The target is Sm protein F from a flowering plant (Mesangiospermae), a member of the Sm family, whose proteins form rings around small nuclear RNAs.

Target sequence: MSIPVNPKPFLNNLTGKTVVVKLKWGMEYKGFLVSVDSYMNLQLANTEEYIDGQFTGSLGEILIRCNNVLYLRGVPEDEEIEDVERE

The binder, an antibody Fv, starts as: VH: QVQLVESGPALVKPTQTLTLTCSFSGFSLDTDNVWASWIRQPPGKALEWLALILFNDRKFYSSSLKTRLTISKDTSKSQVVLTMTNMDPVDTATYYCARLKLGKFNSYVTDFLWGRGTLVTVSS VL: QPVLTQPPSASGTPGQRVTISCSGSSSNIGSSGVSWYQQVPGTAPKLLIYGNNKRSSGVPDRFSGSKSATSASLAISGLQSEDEADYYCAALDFSKGLRLVFGGGTKLTVL

Here is the predicted structure of the unmutated complex.
């Protein structure tokens, strides 16, 4: 997984999916990517924080400034489908 | 002036496929904080969400109805279309299209515009 | 089981304050804002309150909203006969992908 040369099309494609965002500072956030603004800031919903792989809290809604992002990836669709079908 | 108008058949026979069109003006569905949705309301009953389509064409459906529903949009025609297969008398309802706007710095809905609705009766 | 729970009915007399509750969860009200809609019988719903507590354009200030962790409340002060309508809360829910969820509605009667 890599950051593309023009990240807006890549980020637009991920909008509406659950993503994992790794910050340069070591924290990871797993949440639903609701929107990406013109400055590439990321709006996440239903967000969980992970530090050193360990869940540290539910944050709900957060805004992540693009300059803090080390990398970003989508969550595999099969995992989301299994969770939805259990309900 | 911003406007949404639903169109489609007023009467559908059981097992037929319903196609509803939402024609809109005064806004674009390519704007990244603008989503479109279909909601229905059986006579005398509560609102029931059916489907949602995002600016990037990503789609979400009611879990109980998702095998029967298809939402699509055509930005060049200013339209959002809902198709629902295998109609049954219990699907008799007023069908609304809607436009949702989200906040630029939060995940809140900041505006929600409803169409007038169109009554669809499913009967032989 | 309903995702957002509202009382099925509420009532008051003119001039009173009435509240309508909406109970949700961390995956909807707890993760995003709540909105409220008024539906006069025979008409389309219209947005009253968005972002938990902000009034939509043209909505009188006697309508107000509030939110706590996973629940919300709509308050109508100075109740008037034209406030007789159905009221729905709604939120985005993120627990099983993205859904728009409505409460079951509250029929408000002005006595």
């Amino acid at each position: 997984m890599s950051i593309p040369v023009n990240p807006k099309p890549f980020l637009n494609n991920l909008t509406g999916k659950t993503v994992v965002v790794k910050l340069k500072w070591g924290m990871e956030y797993k949440g639903f990517l609701v929107s990406v603004d013109s400055y590439m800031n990321l709006q996440l919903a239903n967000t969980e924080e992970y530090i050193d792989g360990q869940f540290t809290g539910s944050l709900g809604e957060i805004l992540i400034r693009c300059n803090n992002v080390l990398y970003l990836r989508g969550v595999p669709e099969d995992e989301e489908i299994e969770d939805v079908e259990r309900e | 002036q911003v406007q949404l108008v639903e169109s489609g058949p007023a009467l559908v026979k059981p097992t037929q496929t319903l196609t509803l069109t939402c024609s809109f003006s005064g806004f674009s569905l390519d704007t990244d904080n603008v989503w479109a949705s279909w909601i229905r309301q059986p006579p005398g009953k509560a609102l029931e969400w059916l489907a949602l389509i995002l600016f990037n064409d990503r789609k979400f459906y009611s879990s109980s109805l998702k095998t029967r529903l298809t939402i699509s949009k055509d930005t060049s025609k200013s339209q959002v279309v809902l198709t629902m297969t295998n109609m049954d008398p219990v699907d008799t309802a007023t069908y609304y299209c809607a436009r949702l706007k989200l906040g630029k710095f939060n995940s809140y809905v900041t505006d929600f515009l409803w169409g007038r609705g169109t009554l669809v009766t499913v009967s032989s | 089981q309903p995702v957002l729970t509202q009382p099925p009915s509420a009532s008051g007399t003119p001039g009173q304050r009435v509240t309508i509750s909406c109970s949700g969860s961390s995956s909807n009200i707890g993760s995003s804002g709540v909105s409220w809609y008024q539906q006069v019988p025979g008409t389309a719903p219209k947005l009253l309150i968005y972002g938990n507590n902000k009034r939509s354009s043209g909505v009188p200030d006697r309508f107000s909203g509030s939110k706590s962790a996973t629940s919300a409340s709509l308050a109508i002060s100075g109740l008037q006969s034209e406030d007789e309508a159905d009221y729905y809360c709604a939120a985005l829910d993120f627990s099983k992908g993205l859904r728009l969820v409505f409460g079951g509605g509250t029929k408000l009667t002005v006595l």

The site spans the target's helix around N12 and a strand surface with hydrophobic F32 and V34 and polar Q43 and E61. Numbering runs sequentially along each chain, not by an antibody scheme. All structures and binding changes here are a computer's predictions, not experimental observations.

Q: What do heavy-chain G103T and Y108G (CDR-H3) and light-chain K96R (CDR-L3) do to the starting design?

A: They are predicted to boost binding, and this design becomes the current lead. T103 now grazes target Q43, while position 108 loses a faint touch on target E61 and position 96 leaves target D83. These contacts do not explain the gain.

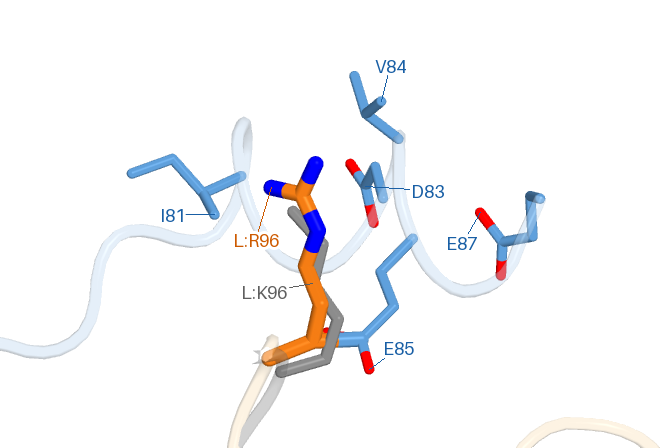
Light-chain K96R near target I81, D83 and V84, with the old side chain gray, the new one orange and the target blue. Here and below, any dashes link polar atoms that lie close in one sampled model; only those that persist from model to model count as bonds in the text.

Q: What comes of light-chain S26Y (CDR-L1) and L98A (CDR-L3)?

A: The pair is expected to help and is carried forward. Serine 26 had no steady contact, whereas tyrosine lies against target S58 and G60, plausibly because glycine leaves room for a flat ring. The smaller A98 still meets target F32. The binder shifts, and light-chain G30 and heavy-chain G108 gain backbone hydrogen bonds to target E61 as heavy-chain S107 loses a bond to it.

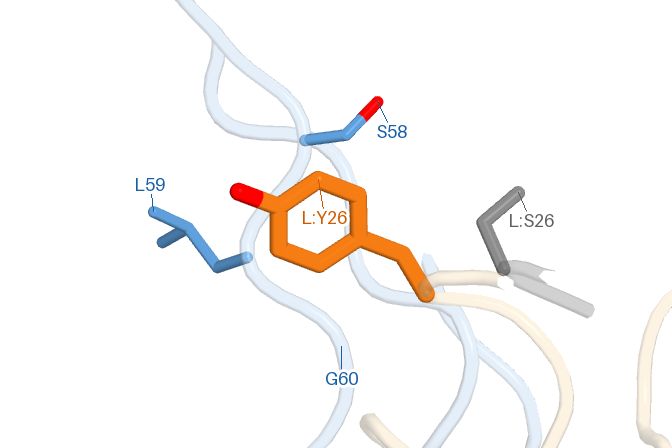
Light-chain S26Y beside target S58, L59 and G60.

Q: How does the lead take heavy-chain F55Y (CDR-H2) with light-chain Y26F and F94L (CDR-L3)?

A: Predicted binding is greatly diminished, so the lead stays. Y55 adds a hydrogen bond to target N12, and F26 keeps tyrosine's contacts. L94 holds target F32 and A45 but misses V34, and the shifted binder loses the light-chain G30 bond to target E61. Poorer hydrophobic coverage is one possible cause.

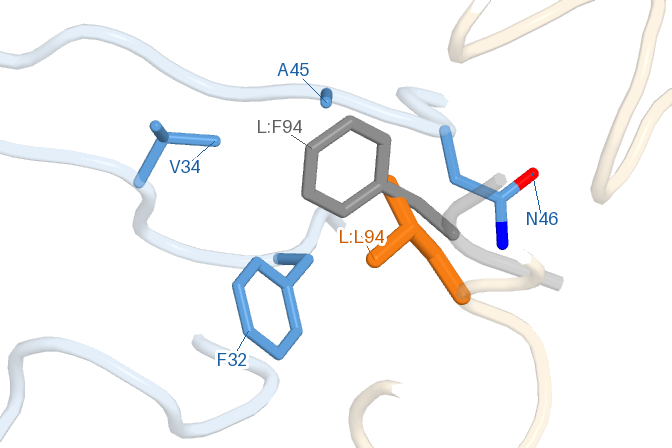
Light-chain F94L among target F32, V34, A45 and N46.

Q: What about heavy-chain F60L and Y61N (CDR-H2) with light-chain S31H (CDR-L1)?

A: These swaps are expected to hurt badly and are dropped. L60 only skims target F32, where phenylalanine sat firmly, and N61 loses a faint touch on target R86. Serine 31 nestled against target A45 and bonded to the N46 backbone. Histidine, perhaps too bulky for that fit, rests on N46 and G60 in a shifted pose.

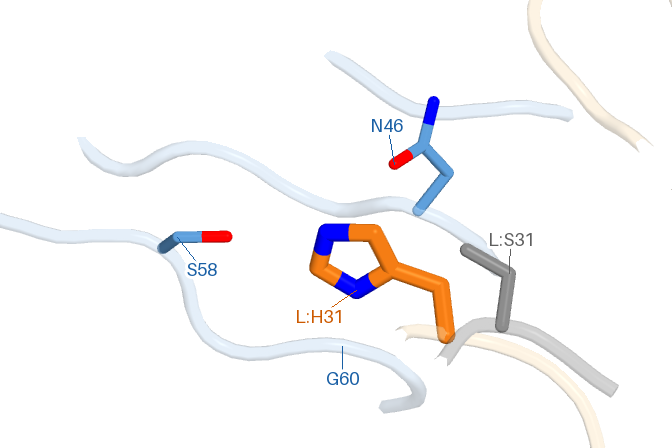
Light-chain S31H near target N46, S58 and G60, with the old binder laid onto the new pose.

Q: How does a design with heavy-chain D32P (CDR-H1) and light-chain G30R (CDR-L1) and R96Y fare?

A: It is predicted to diminish binding and is set aside. P32 loses slight contact with target K8 and V36, and position 96 trades target I81 for V84. R30 lacks glycine's backbone bond to target E61, suggesting that a long side chain disrupts this close approach.

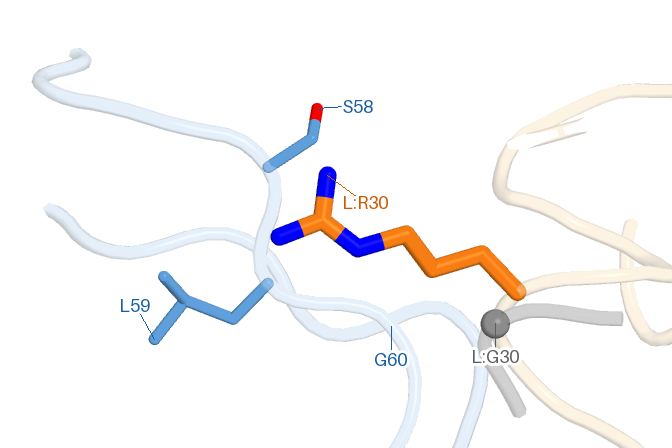
Light-chain G30R beside target S58, L59 and G60.

Q: What follows from heavy-chain N106D and V109Q (CDR-H3) with light-chain G30A?

A: A boost in binding is predicted, making this the current lead. A30 keeps the backbone bond to target E61, D106 newly brushes target L63, and position 109 still has no steady contact. Alanine may steady the loop, but the contacts single out no swap.

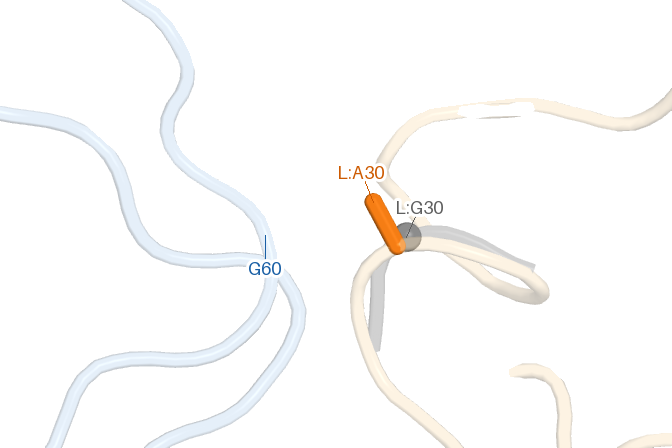
Light-chain G30A next to target G60.

Q: What is the effect of heavy-chain T110V (CDR-H3) with light-chain Y26S and R96K?

A: The combination is expected to hurt and is not kept. Positions 110 and 96 have no steady contact before or after. Tyrosine 26 covered target S58, L59 and G60, while serine only grazes the area, so the missing ring is the likeliest cause.

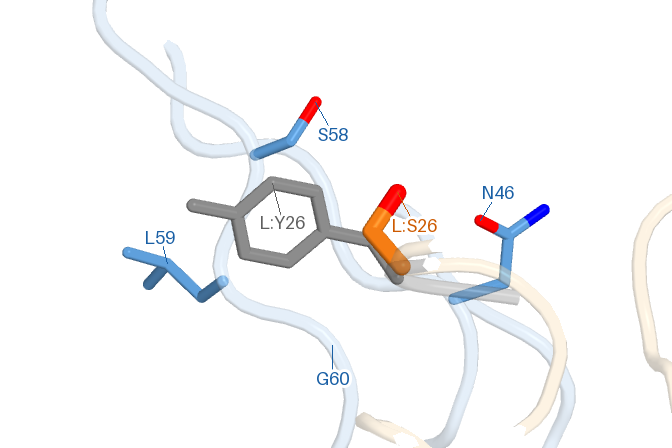
Light-chain Y26S near target N46, S58, L59 and G60.

Q: Where do heavy-chain L54F (CDR-H2), F105L and S107L (both CDR-H3) take the lead?

A: They are predicted to diminish binding, and the lead stands. F54 settles against target T15, G16 and F32, and L107 against V34, Q43 and E61, both closer than before. Yet position 105, which spanned target N41, L42, Q43 and L63, keeps only L63. Losing that broad ring may outweigh the additions.

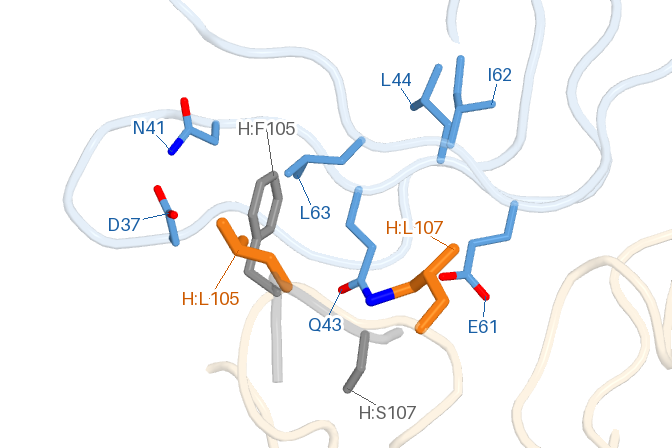
Heavy-chain F105L and S107L near target N41, Q43, E61 and L63.

Q: What happens with heavy-chain R58S (CDR-H2) and Y61W plus light-chain Y26R?

A: Expected binding suffers heavily, and the swaps are discarded. S58 removes a positive charge near target K17 but also gives up arginine's packing on G16 and K17. W61 leaves target R86, and R26 misses target G60. The binder shifts, and a new salt bridge from light-chain R99 to target E85 apparently cannot compensate.

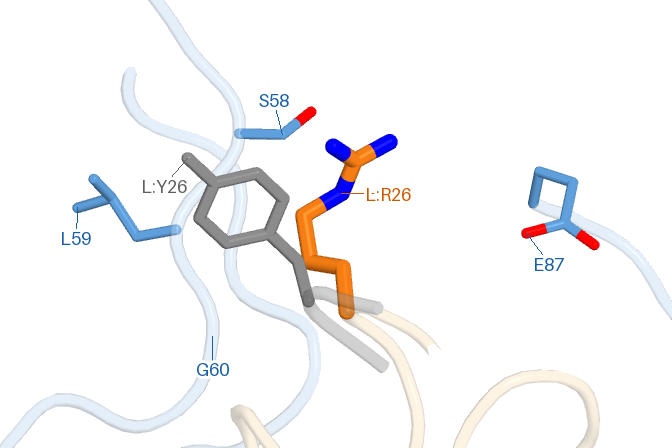
Light-chain Y26R near target S58, L59 and G60.

Q: What about heavy-chain T103Q with light-chain F94Y?

A: Predicted binding is essentially unchanged, so the lead remains. Q103 loses a marginal touch on target Q43. Y94 reproduces phenylalanine's packing on target F32, V34 and A45 and its backbone bond to N46, suggesting that either ring suits this patch.

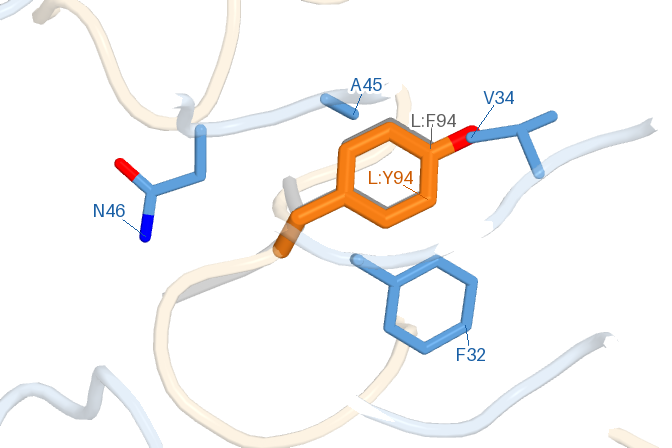
Light-chain F94Y among target F32, V34, A45 and N46.

Q: How do heavy-chain F105M and light-chain S27V (CDR-L1) compare with the lead?

A: They are expected to hurt and are left behind. V27 meets target N46 as serine did. M105 keeps target L42, Q43 and L63 and adds a backbone bond to Q43, but loses N41. A flexible chain may fill this surface less well than a ring.

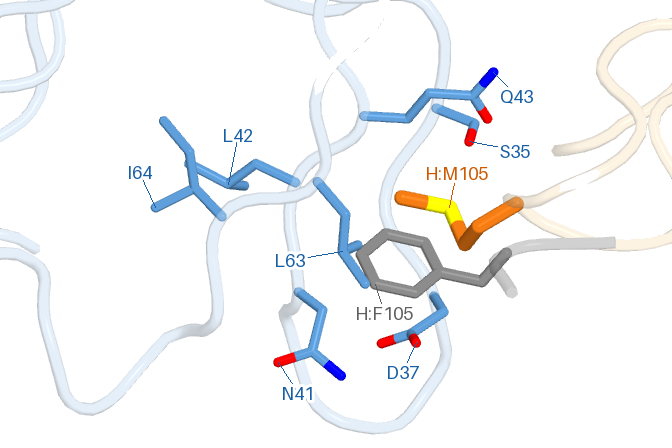
Heavy-chain F105M near target N41, L42, Q43 and L63.

Q: What results from heavy-chain S107G with light-chain S31H and S95R (CDR-L3)?

A: The design is predicted to diminish binding sharply and is rejected. G107 gains a backbone bond to target E61, and R95 reaches acidic target E82 and D83. However, H31 abandons target A45 and N46 for G60, the pose moves, and light-chain A30 loses its bond to E61. Histidine 31 is again a suspect, though never tested alone.

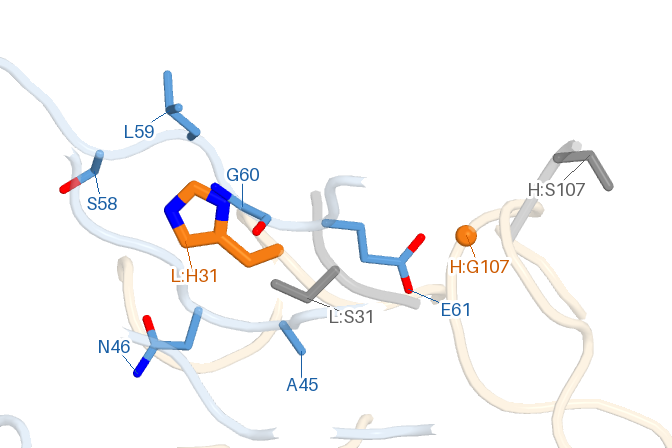
Light-chain S31H and heavy-chain S107G near target A45, N46, G60 and E61.

Q: What do heavy-chain N33T (CDR-H1), Y61N and G108R bring?

A: They are expected neither to help nor to hurt, and the lead holds. Position 33 has no steady contact either way, N61 gives up target R86, and R108 loses glycine's faint touches on target Q43 and E61. The R86 contact seems dispensable, so Y61N probably did not drive the earlier large loss.

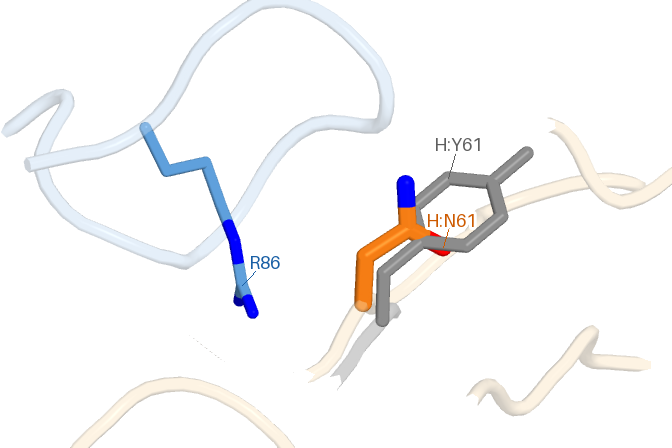
Heavy-chain Y61N near target R86.

Q: And heavy-chain Y61H and F105W with light-chain R96Q?

A: Little change in binding is predicted, and the swaps are not adopted. H61 also leaves target R86, while Q96 picks up target I81. W105 trades target L42 and Q43 for R65 while retaining N41 and L63, consistent with a preference for a broad aromatic face.

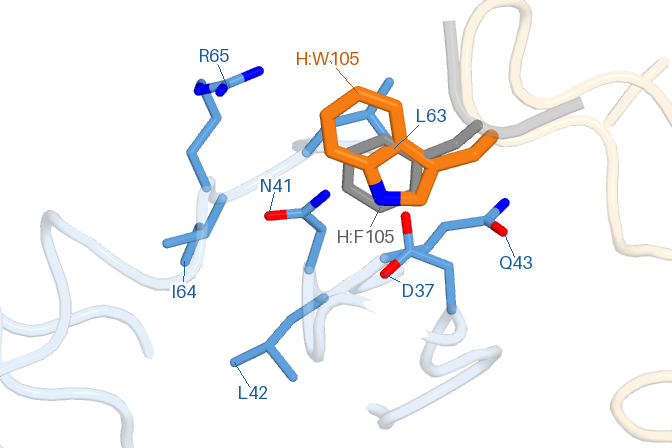
Heavy-chain F105W near target N41, L63 and R65.

Q: What is the outcome of heavy-chain N33Y and D106E with light-chain F94L?

A: They are expected to hurt severely, leaving the lead in place. Y33 begins to brush target K8 and N12, and E106 loses a slight touch on target L63. L94 again misses target V34. Both designs carrying it fare far worse, which implicates the lost ring without isolating it.

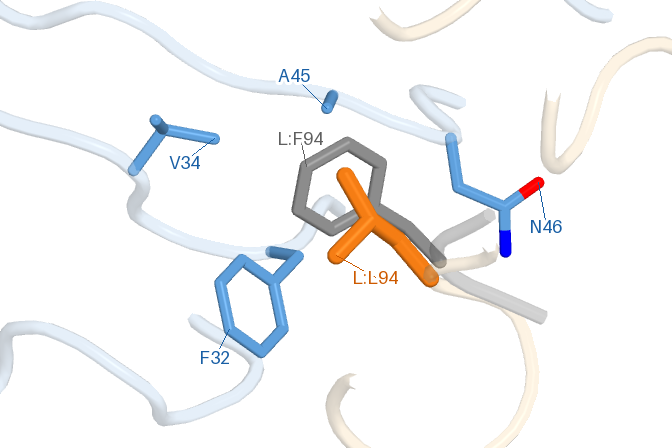
Light-chain F94L beside target F32, V34, A45 and N46.

Q: How do heavy-chain G108Y and light-chain R96K and A98L play out?

A: These returns to starting residues are predicted to diminish binding and are dropped. Y108 presses on target Q43 and E61, L98 meets target F32 as alanine did, and K96 makes no steady contact. Light-chain S27, A30 and S31 lose contacts with target N46, E61 and A45 respectively, so the added bulk may unseat CDR-L1.

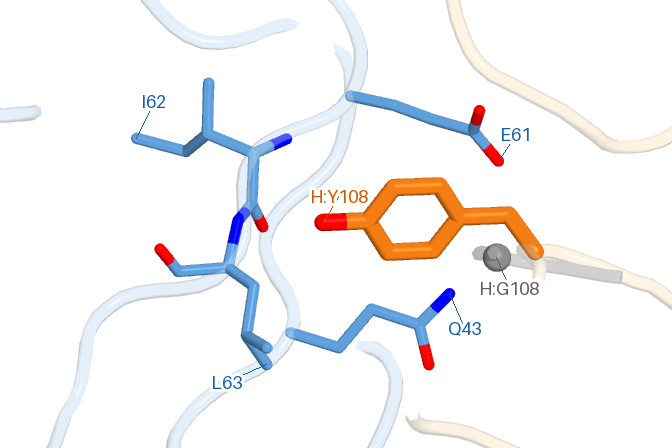
Heavy-chain G108Y near target Q43, E61 and L63.

Q: What about heavy-chain G108N with light-chain G97L (CDR-L3)?

A: The pair is expected to hurt, and the lead is retained. N108 still grazes target E61 but no longer Q43, while position 97 exchanges a faint touch on target F32 for packing against E80. Glycine may suit these loops' shapes, but the contacts offer no clear explanation.

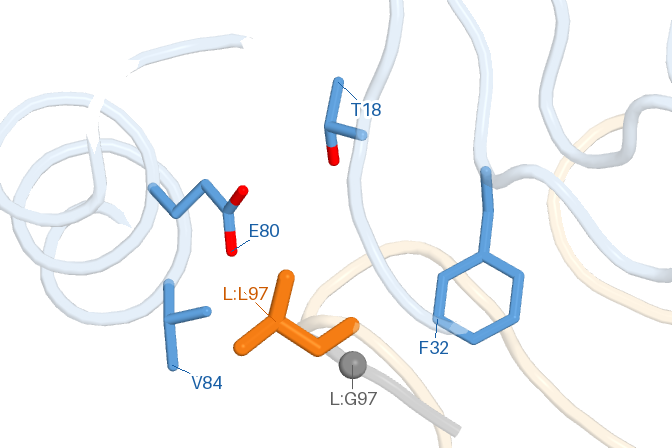
Light-chain G97L near target F32, E80 and V84.

The best design overall carries heavy-chain G103T, N106D, Y108G and V109Q and light-chain S26Y, G30A, K96R and L98A. It is predicted to bind far better than the start, with moderate confidence in the modelled interface.

Final sequence: VH: QVQLVESGPALVKPTQTLTLTCSFSGFSLDTDNVWASWIRQPPGKALEWLALILFNDRKFYSSSLKTRLTISKDTSKSQVVLTMTNMDPVDTATYYCARLKLTKFDSGQTDFLWGRGTLVTVSS VL: QPVLTQPPSASGTPGQRVTISCSGSYSNIASSGVSWYQQVPGTAPKLLIYGNNKRSSGVPDRFSGSKSATSASLAISGLQSEDEADYYCAALDFSRGARLVFGGGTKLTVL

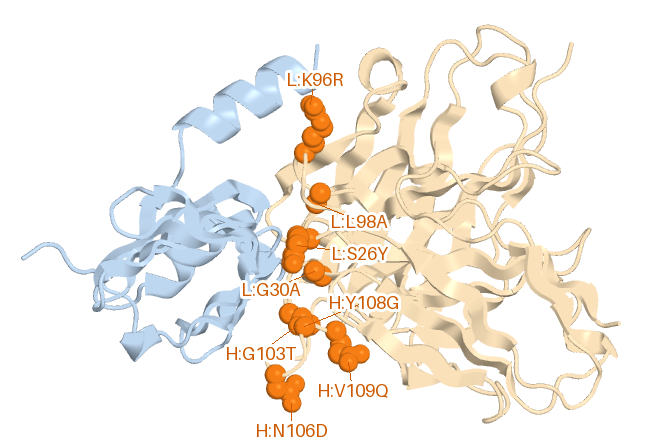
The final complex, with the target pale blue, the binder pale orange and the side chains that differ from the start as orange spheres.

Because swaps came in groups, each preference is an inference. The predictions favor aromatic rings on three patches: phenylalanine or tyrosine at light-chain 94 over target F32, V34 and A45; phenylalanine or tryptophan at heavy-chain 105 over target N41 and L63; and tyrosine at light-chain 26 along target S58 to G60. They also favor small residues at light-chain 30 and 31, with alanine bonding backbone to backbone with target E61 and serine bonding to the N46 backbone. In CDR-H2, the best design keeps F55 and N56 at target N12 and T15, R58 at G16 and K17, and F60 at F32, while heavy-chain 61 appears tolerant.

The predictions argue against non-aromatic side chains on those three patches, bulk at light-chain 30 or 31, and new contacts gained at the cost of CDR-L1's close fit against the target.